Reading the interface of a minibinder against a Deinococcus cupin

A methionine lies on one strand of this target, a cupin domain-containing protein from Deinococcus, offering a flexible, sulfur-containing side chain to a binding partner. We follow a 64-residue helical minibinder as its sequence is altered against the surrounding surface. All structures here are computer models, and every effect on binding is an estimate with no experiment behind it.

Target sequence: MHDLPTLSLFGSRPPVGKPIPARPIQRASIVALMALLAGAASAQAPGVTLRAGHANLFTGQPAEINVEQDVLELAPGACTGVHEHGGPGLETVISGTITVDTRGETSRRTVRAGQMYVIPVGVVHNVCNPGRVPAVFTAALLLPRGAAAVTPR

Starting binder: MSKKELREKMKEIFKKLGFSEDSIDEFVDVLEEAQEEFGYSDEDMIEIAKDIAEHIRKAQEEAQ

Predicted complex (target, then binder):
Amino acid sequence: MHDLPTLSLFGSRPPVGKPIPARPIQRASIVALMALLAGAASAQAPGVTLRAGHANLFTGQPAEINVEQDVLELAPGACTGVHEHGGPGLETVISGTITVDTRGETSRRTVRAGQMYVIPVGVVHNVCNPGRVPAVFTAALLLPRGAAAVTPR
Amino acid sequence: MSKKELREKMKEIFKKLGFSEDSIDEFVDVLEEAQEEFGYSDEDMIEIAKDIAEHIRKAQEEAQ
């Protein structure tokens, strides 16, 4: 049990004003939402390609989570740019290698194919491909109602 | 079900992908925190874990 409530993986999230009526989990897969999850930013960032994306809305009580998931490709030397997420990111490197630079930390994290890592909500970071081949990784963002998938910083 | 049983079920979902137990523990810790914070049922948590795992599996398949 991690006892860091002010720095929990969900951090400070937008107020949830009213309980959402109970209903079954929405199982409809939304066709790739490239524009919603850094998709537009990825299309603008040099060497960053959104290979796939989708989102599933889970309507539990009292709140809902939108699970937005992407497959991103970074060309050699490319970076996502400095940003944060409105929910925690569960990320997996599929091929190649990435580095994660986190604001406020002195050391860079290197994540290789077959490794997973978590980015807590609101943590400002930059992901880069330091290698000579494309790097491919997935991201699953657990977004509470009203939370932005990507906020440039 | 018990917290221990749910945790093991979620871990089994990710183990099928071939990741280390330490990596899987990191993901499941986030999922447990989500359940606690948002009050999701055990079944909802299993469905969320499956959704994430399927996304990773598809990406692995395309990389093969």

That methionine is the target's M116. In the starting model, the binder's F19, in a loop, and S23 and F27, on helix 2, gather around it. The far end of helix 2 and the following loop reach target F10 and I65, while helix 3 runs past target F58, Q69 and I94. Changes always refer to the binder, and each variant is compared with the working design, the best so far.

1. Our calculations indicate that F27Y is neutral toward complex formation. On helix 2, F27 lies against target L90, E91, M116 and V118. Tyrosine gives up V118 but hydrogen-bonds to target T92 and the backbone from L90 to T92. The new bonds may only repay the cost of taking a hydroxyl out of water. F27 stays.

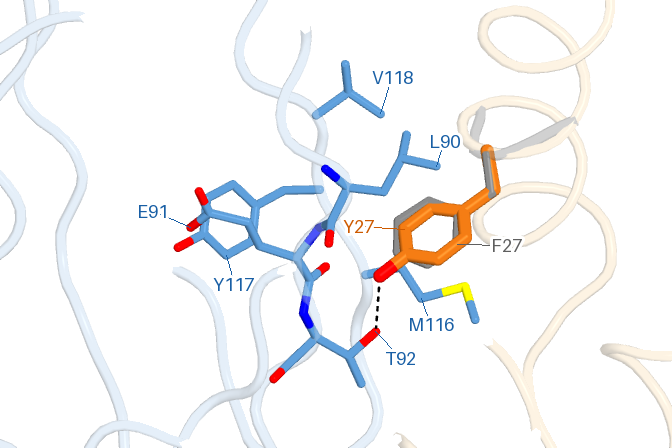
F27Y near target L90, E91, T92 and M116, with the old binder laid onto the new pose, the old side chain gray, the new one orange and target residues blue. These views use one predicted model apiece and draw its polar contacts as dashes; the text follows the consensus of the predictions, so the two can differ.

2. The short version for E33D+H55N: likely better binding. On helix 2, E33 touches target S8, L9 and F10 and hydrogen-bonds to the first two, whereas the shorter aspartate has no lasting contact. On helix 3, asparagine keeps the histidine's contacts with target H54 and Q69 but loses D70 and T138. Binder I48 gains target V67, while other contacts with target L9 and F10 fade. These mostly lost contacts do not explain the gain, and neither change can be credited alone. Both enter the working design.

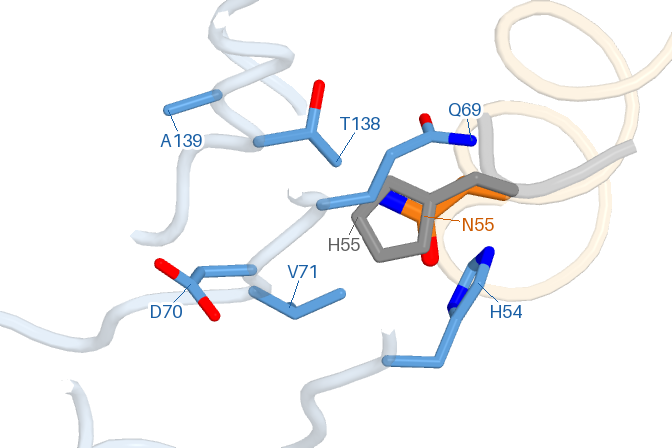
H55N with target H54, Q69, D70 and T138.

3. Relative to the working design, E43A+A59Y is predicted to weaken the association. Position 43 on helix 3 makes no regular target contact as either residue. Farther along, A59 meets target V71 and I94, and tyrosine adds A52 and T138. The rigid ring may be too bulky here, although losing the glutamate could also matter. Neither change is kept.

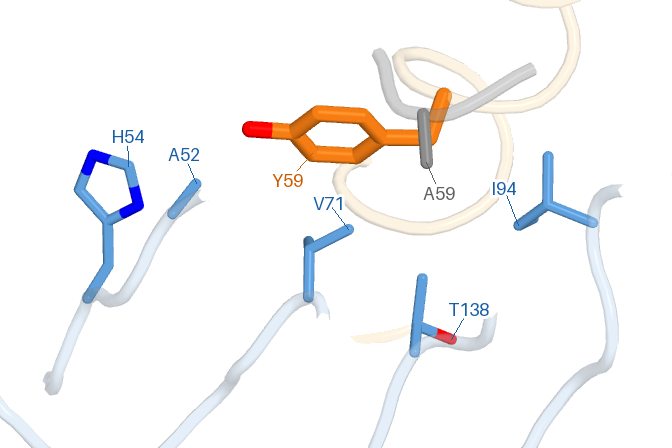
A59Y with target A52, V71, I94 and T138.

4. I56L is computed to be neutral toward complex formation. Isoleucine on helix 3 rests against target T92, and leucine holds that contact while also reaching T138. The two side chains have the same size and nonpolar character, which may matter more here than where they branch. I56 remains.

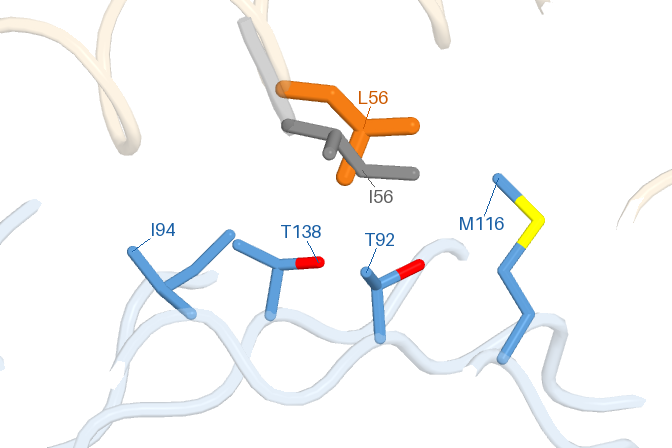
I56L with target T92 and T138.

5. For F27W+N55R, the forecast is little or no change. Tryptophan keeps target L90, E91 and M116, trades V118 for T92, and hydrogen-bonds to the backbone of Y117. Arginine meets the same target H54 and Q69 as asparagine, with no salt bridge to make use of its charge. Both larger side chains seem to fit, but the pair is not adopted.

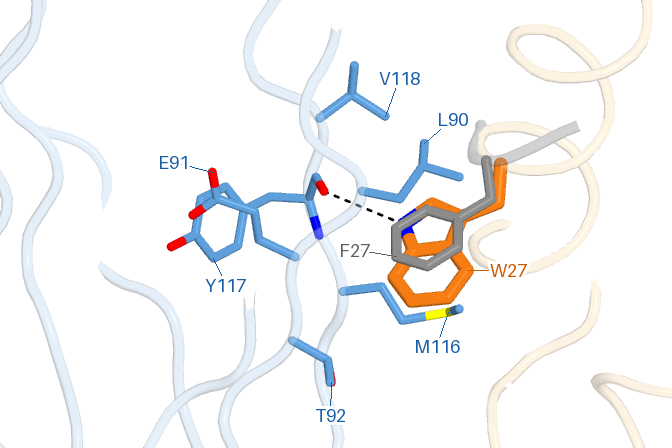
F27W with target L90, T92, M116 and Y117.

6. Against the working design, E47Y leaves the modeled association about the same. The glutamate on helix 3 only grazes target F58, and so does tyrosine. An aromatic ring could in principle stack on that phenylalanine, but no close pairing develops, and E47 stays.

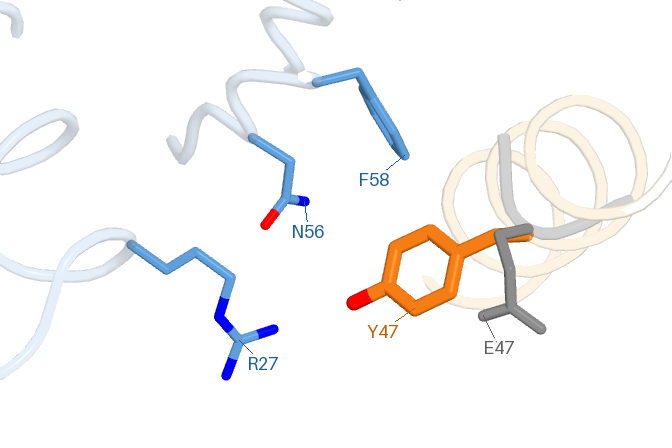
E47Y with target R27, N56 and F58.

7. Calculations suggest that D51E neither favors nor disfavors the complex. On helix 3, D51 hydrogen-bonds to target H54, N56 and Q69. Glutamate, one carbon longer, keeps the bond to N56 and a backbone bond to Q69 but drops the others. The full network appears dispensable, though the working design retains D51.

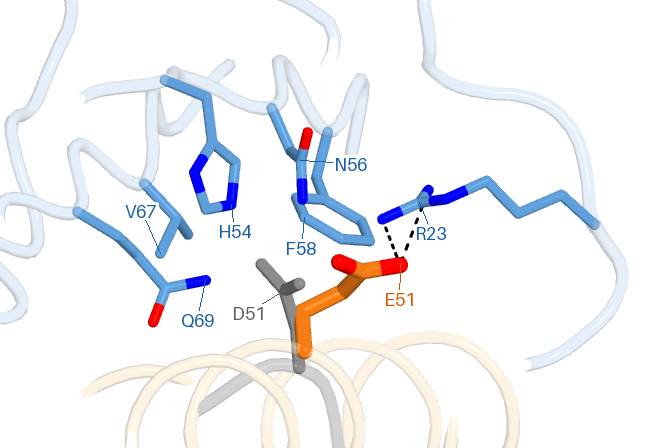
D51E with target H54, N56 and Q69.

8. The short version for S23D: binding is expected to improve. Serine on helix 2 simply touches target M116. Aspartate preserves that contact and adds a hydrogen bond to the methionine's backbone, while binder F19 gains target Q115. A carboxylate is a good acceptor for a backbone NH, so it plausibly anchors this end of the helix to the strand. D23 is carried forward.

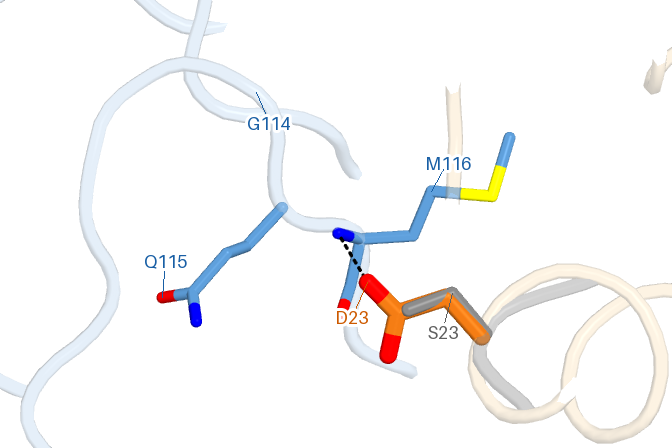
S23D with target G114, Q115 and M116.

9. Compared with the working design, A59L does not alter the predicted association. Leucine keeps target V71 and I94 and extends to T138, and binder N55 also forms a hydrogen bond to T138. There is evidently room for more than a methyl group, but filling it brings no clear return. A59 stays.

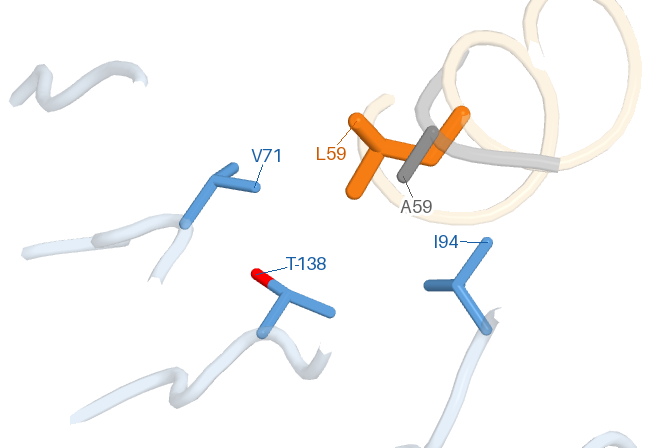
A59L with target V71, I94 and T138.

10. Our calculations rate E47K as neutral. Glutamate touches target F58 in the current model, whereas lysine only brushes it. Tolerance of a full charge reversal suggests that charge at this position contributes little in this pose. The change is set aside.

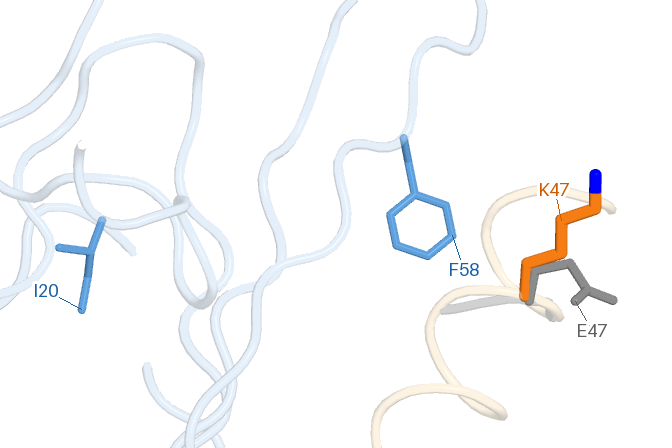
E47K with target I20 and F58.

11. For F38Y, binding is likely unchanged. At the end of helix 2, either ring leans on target P144. Aromatic faces pair well with proline, and the added hydroxyl finds no hydrogen-bond partner on the target, which may be why it adds nothing. F38 remains.

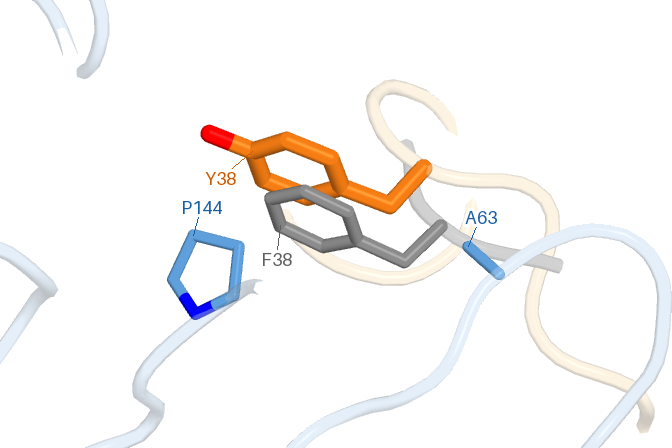
F38Y with target A63 and P144.

12. Relative to the working design, E26W has no clear effect on the computed association. Glutamate on helix 2 touches target V118, and tryptophan spreads across Y117 as well. Binder F38 and Y40 also pick up target A63 and G60, respectively. A broader footprint is not necessarily a better one, and E26 stays.

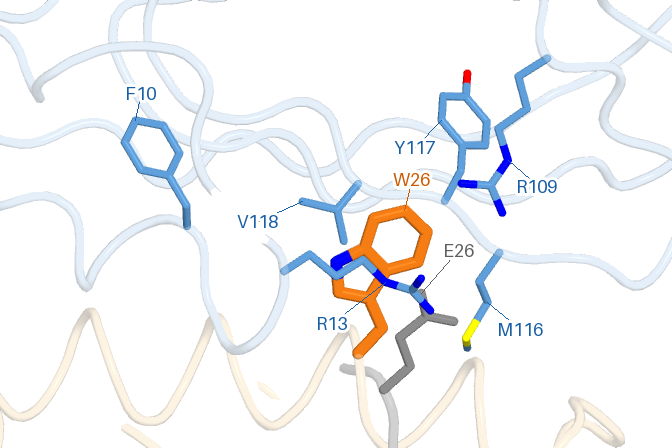
E26W with target Y117 and V118.

13. The models indicate that F19Y is neutral toward complex formation. From the loop before helix 2, both rings cover target T92, G114, Q115 and M116. The shared ring seems to supply the contact, and the hydroxyl makes no new bond to the target. F19 is retained.

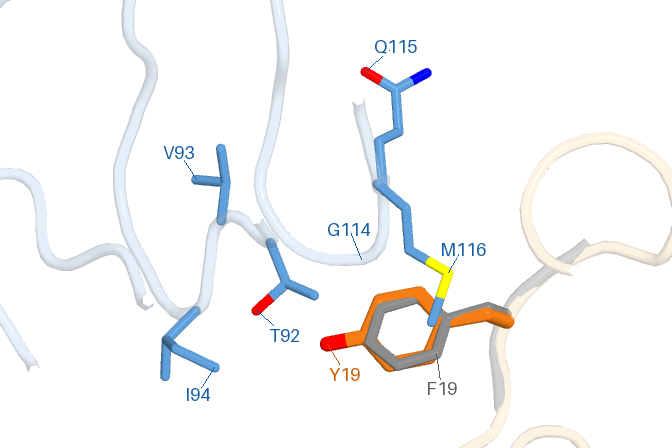
F19Y with target T92, G114, Q115 and M116.

14. The short version for F27A+V30L: likely no change. Alanine keeps target L90 and M116 but loses E91, T92 and V118. One turn along helix 2, leucine keeps the valine's contacts with target P88 and V118 but loses L90, as does binder L31. Removing a central ring costs surprisingly little. The larger leucine might compensate, though the contacts do not show how. Neither change is kept.

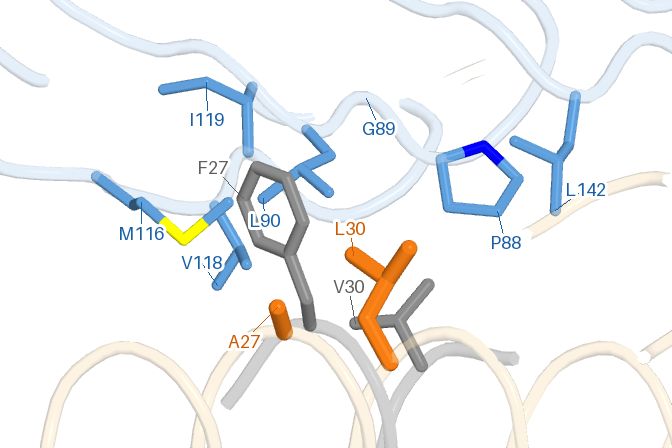
F27A and V30L with target P88, L90, M116 and V118.

15. Against the working design, I52V+K58R leaves the predicted association where it was. Both sit on helix 3. Valine still reaches target A140 despite being a carbon smaller, while position 58 has no persistent target contact as lysine or arginine. These conservative changes largely preserve the chemistry, and neither is adopted.

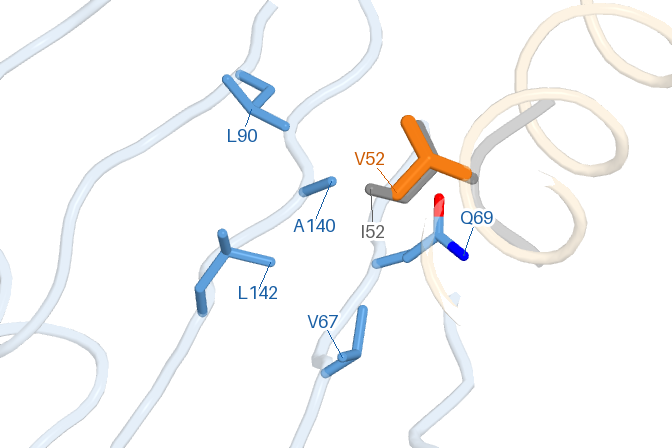
I52V with target V67, Q69 and A140.

16. Our calculations find D51S neutral for the complex. Serine loses the aspartate's hydrogen bond and contact with target N56, but still bonds to Q69 through both side chain and backbone. A negative charge therefore seems unnecessary. Aspartate, glutamate and serine all share the backbone bond to Q69, which may help explain the tolerance. D51 stays.

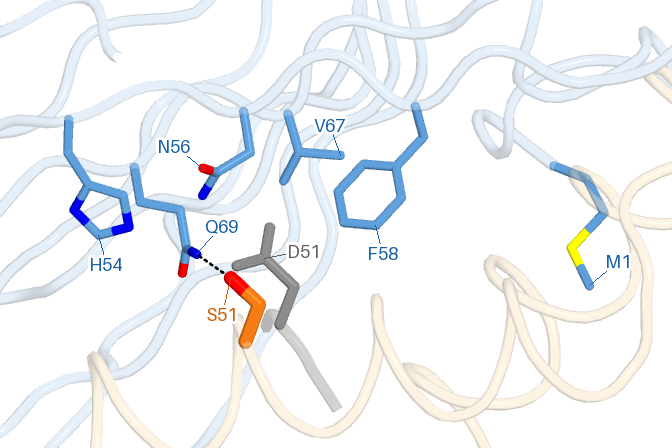
D51S with target N56 and Q69.

17. For Y40L, the prediction is better binding. In the loop between helices 2 and 3, tyrosine touches target A63, E64 and I65 and hydrogen-bonds to the E64 backbone. Leucine touches only I65. Nearby, however, binder F38 gains target A63 and E64, plus a backbone-to-backbone hydrogen bond with Q61. The smaller side chain may let this turn settle against the target's loop, outweighing contacts lost here and at target Q115 and H54. L40 joins the working design.

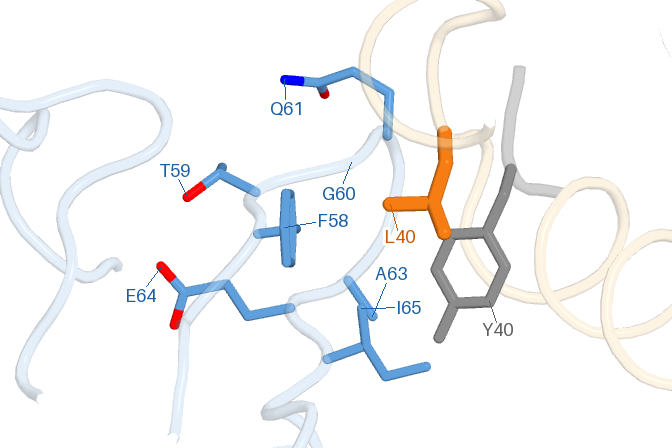
Y40L with target Q61, A63, E64 and I65.

18. Relative to the working design, E47Q+I52V does not shift the modeled association. E47 now forms a salt bridge with target R27, which uncharged glutamine gives up while staying against target F58. Valine retains target A140 but loses Q69, and binder L40 gains target F58. The salt bridge appears expendable, at least in this combination. Neither change is kept.

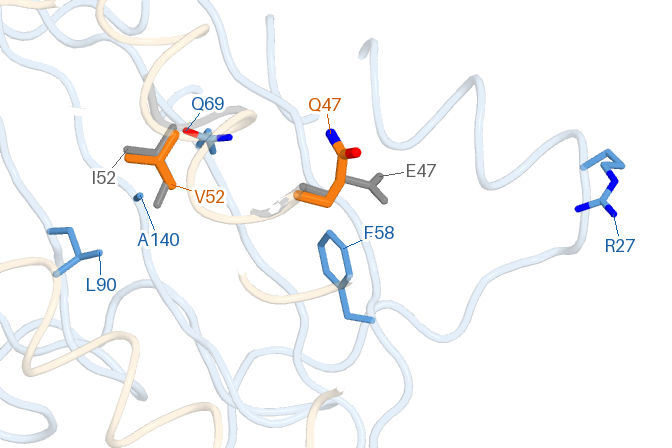
I52V and E47Q with target R27, F58, Q69 and A140.

19. Calculations indicate that D33V+E62Q is neutral toward complex formation. D33 touches target L9 in the current model, and valine does likewise, with no evident reward for the nonpolar match. Position 62, near the end of helix 3, has no regular target contact before or after. The working design stands.

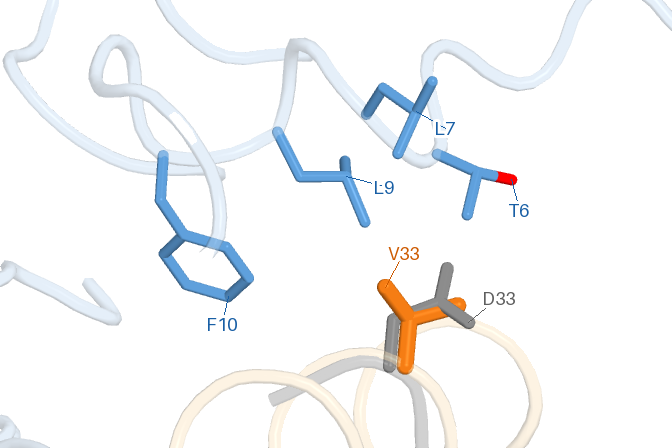
D33V with target L9 and F10.

The best design overall carries S23D+E33D+Y40L+H55N. It is predicted to bind far better than the starting binder, and its interface is modeled with confidence.

Final binder: MSKKELREKMKEIFKKLGFSEDDIDEFVDVLEDAQEEFGLSDEDMIEIAKDIAENIRKAQEEAQ

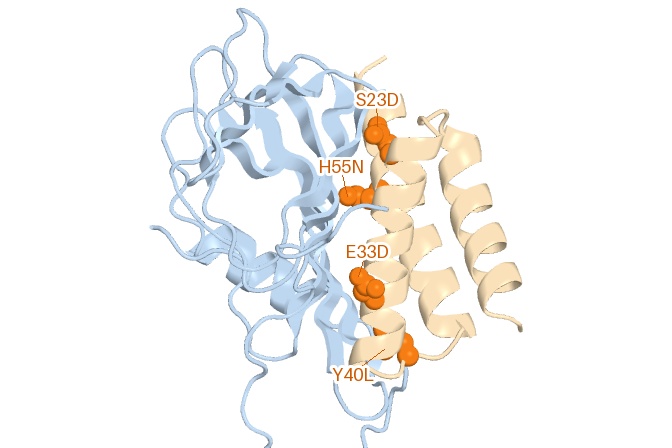
The whole final complex, with the target pale blue, the binder pale orange and side chains that differ from the start as orange spheres.

The predictions favor a binder that covers the target's nonpolar strand surface and hydrogen-bonds to its available backbone. Binder F19, F27 and V30 cover the patch formed by target L90, T92, M116 and V118. Either phenylalanine or tyrosine serves at 19, and position 27 accepts other rings, or even alanine alongside L30. Position 23 does better with aspartate, which reaches the target's M116 backbone. At the turn, the models prefer leucine to tyrosine at 40, with binder F38 against target F10, I65 and P144 and the backbone of binder F38 and G39 bonded to target Q61.

Along helix 3, binder I48, I52, I56 and A59 supply aliphatic contacts with target V67, A140, T92 and I94, respectively, while a polar residue at 51 meets target Q69. The shorter D33 and N55 are favored as a pair. Charge at 47 appears to matter little, despite the salt bridge to target R27. Tyrosine at 59 is best avoided, at least together with E43A, and enlarging side chains merely to touch more of this target brings no predicted benefit.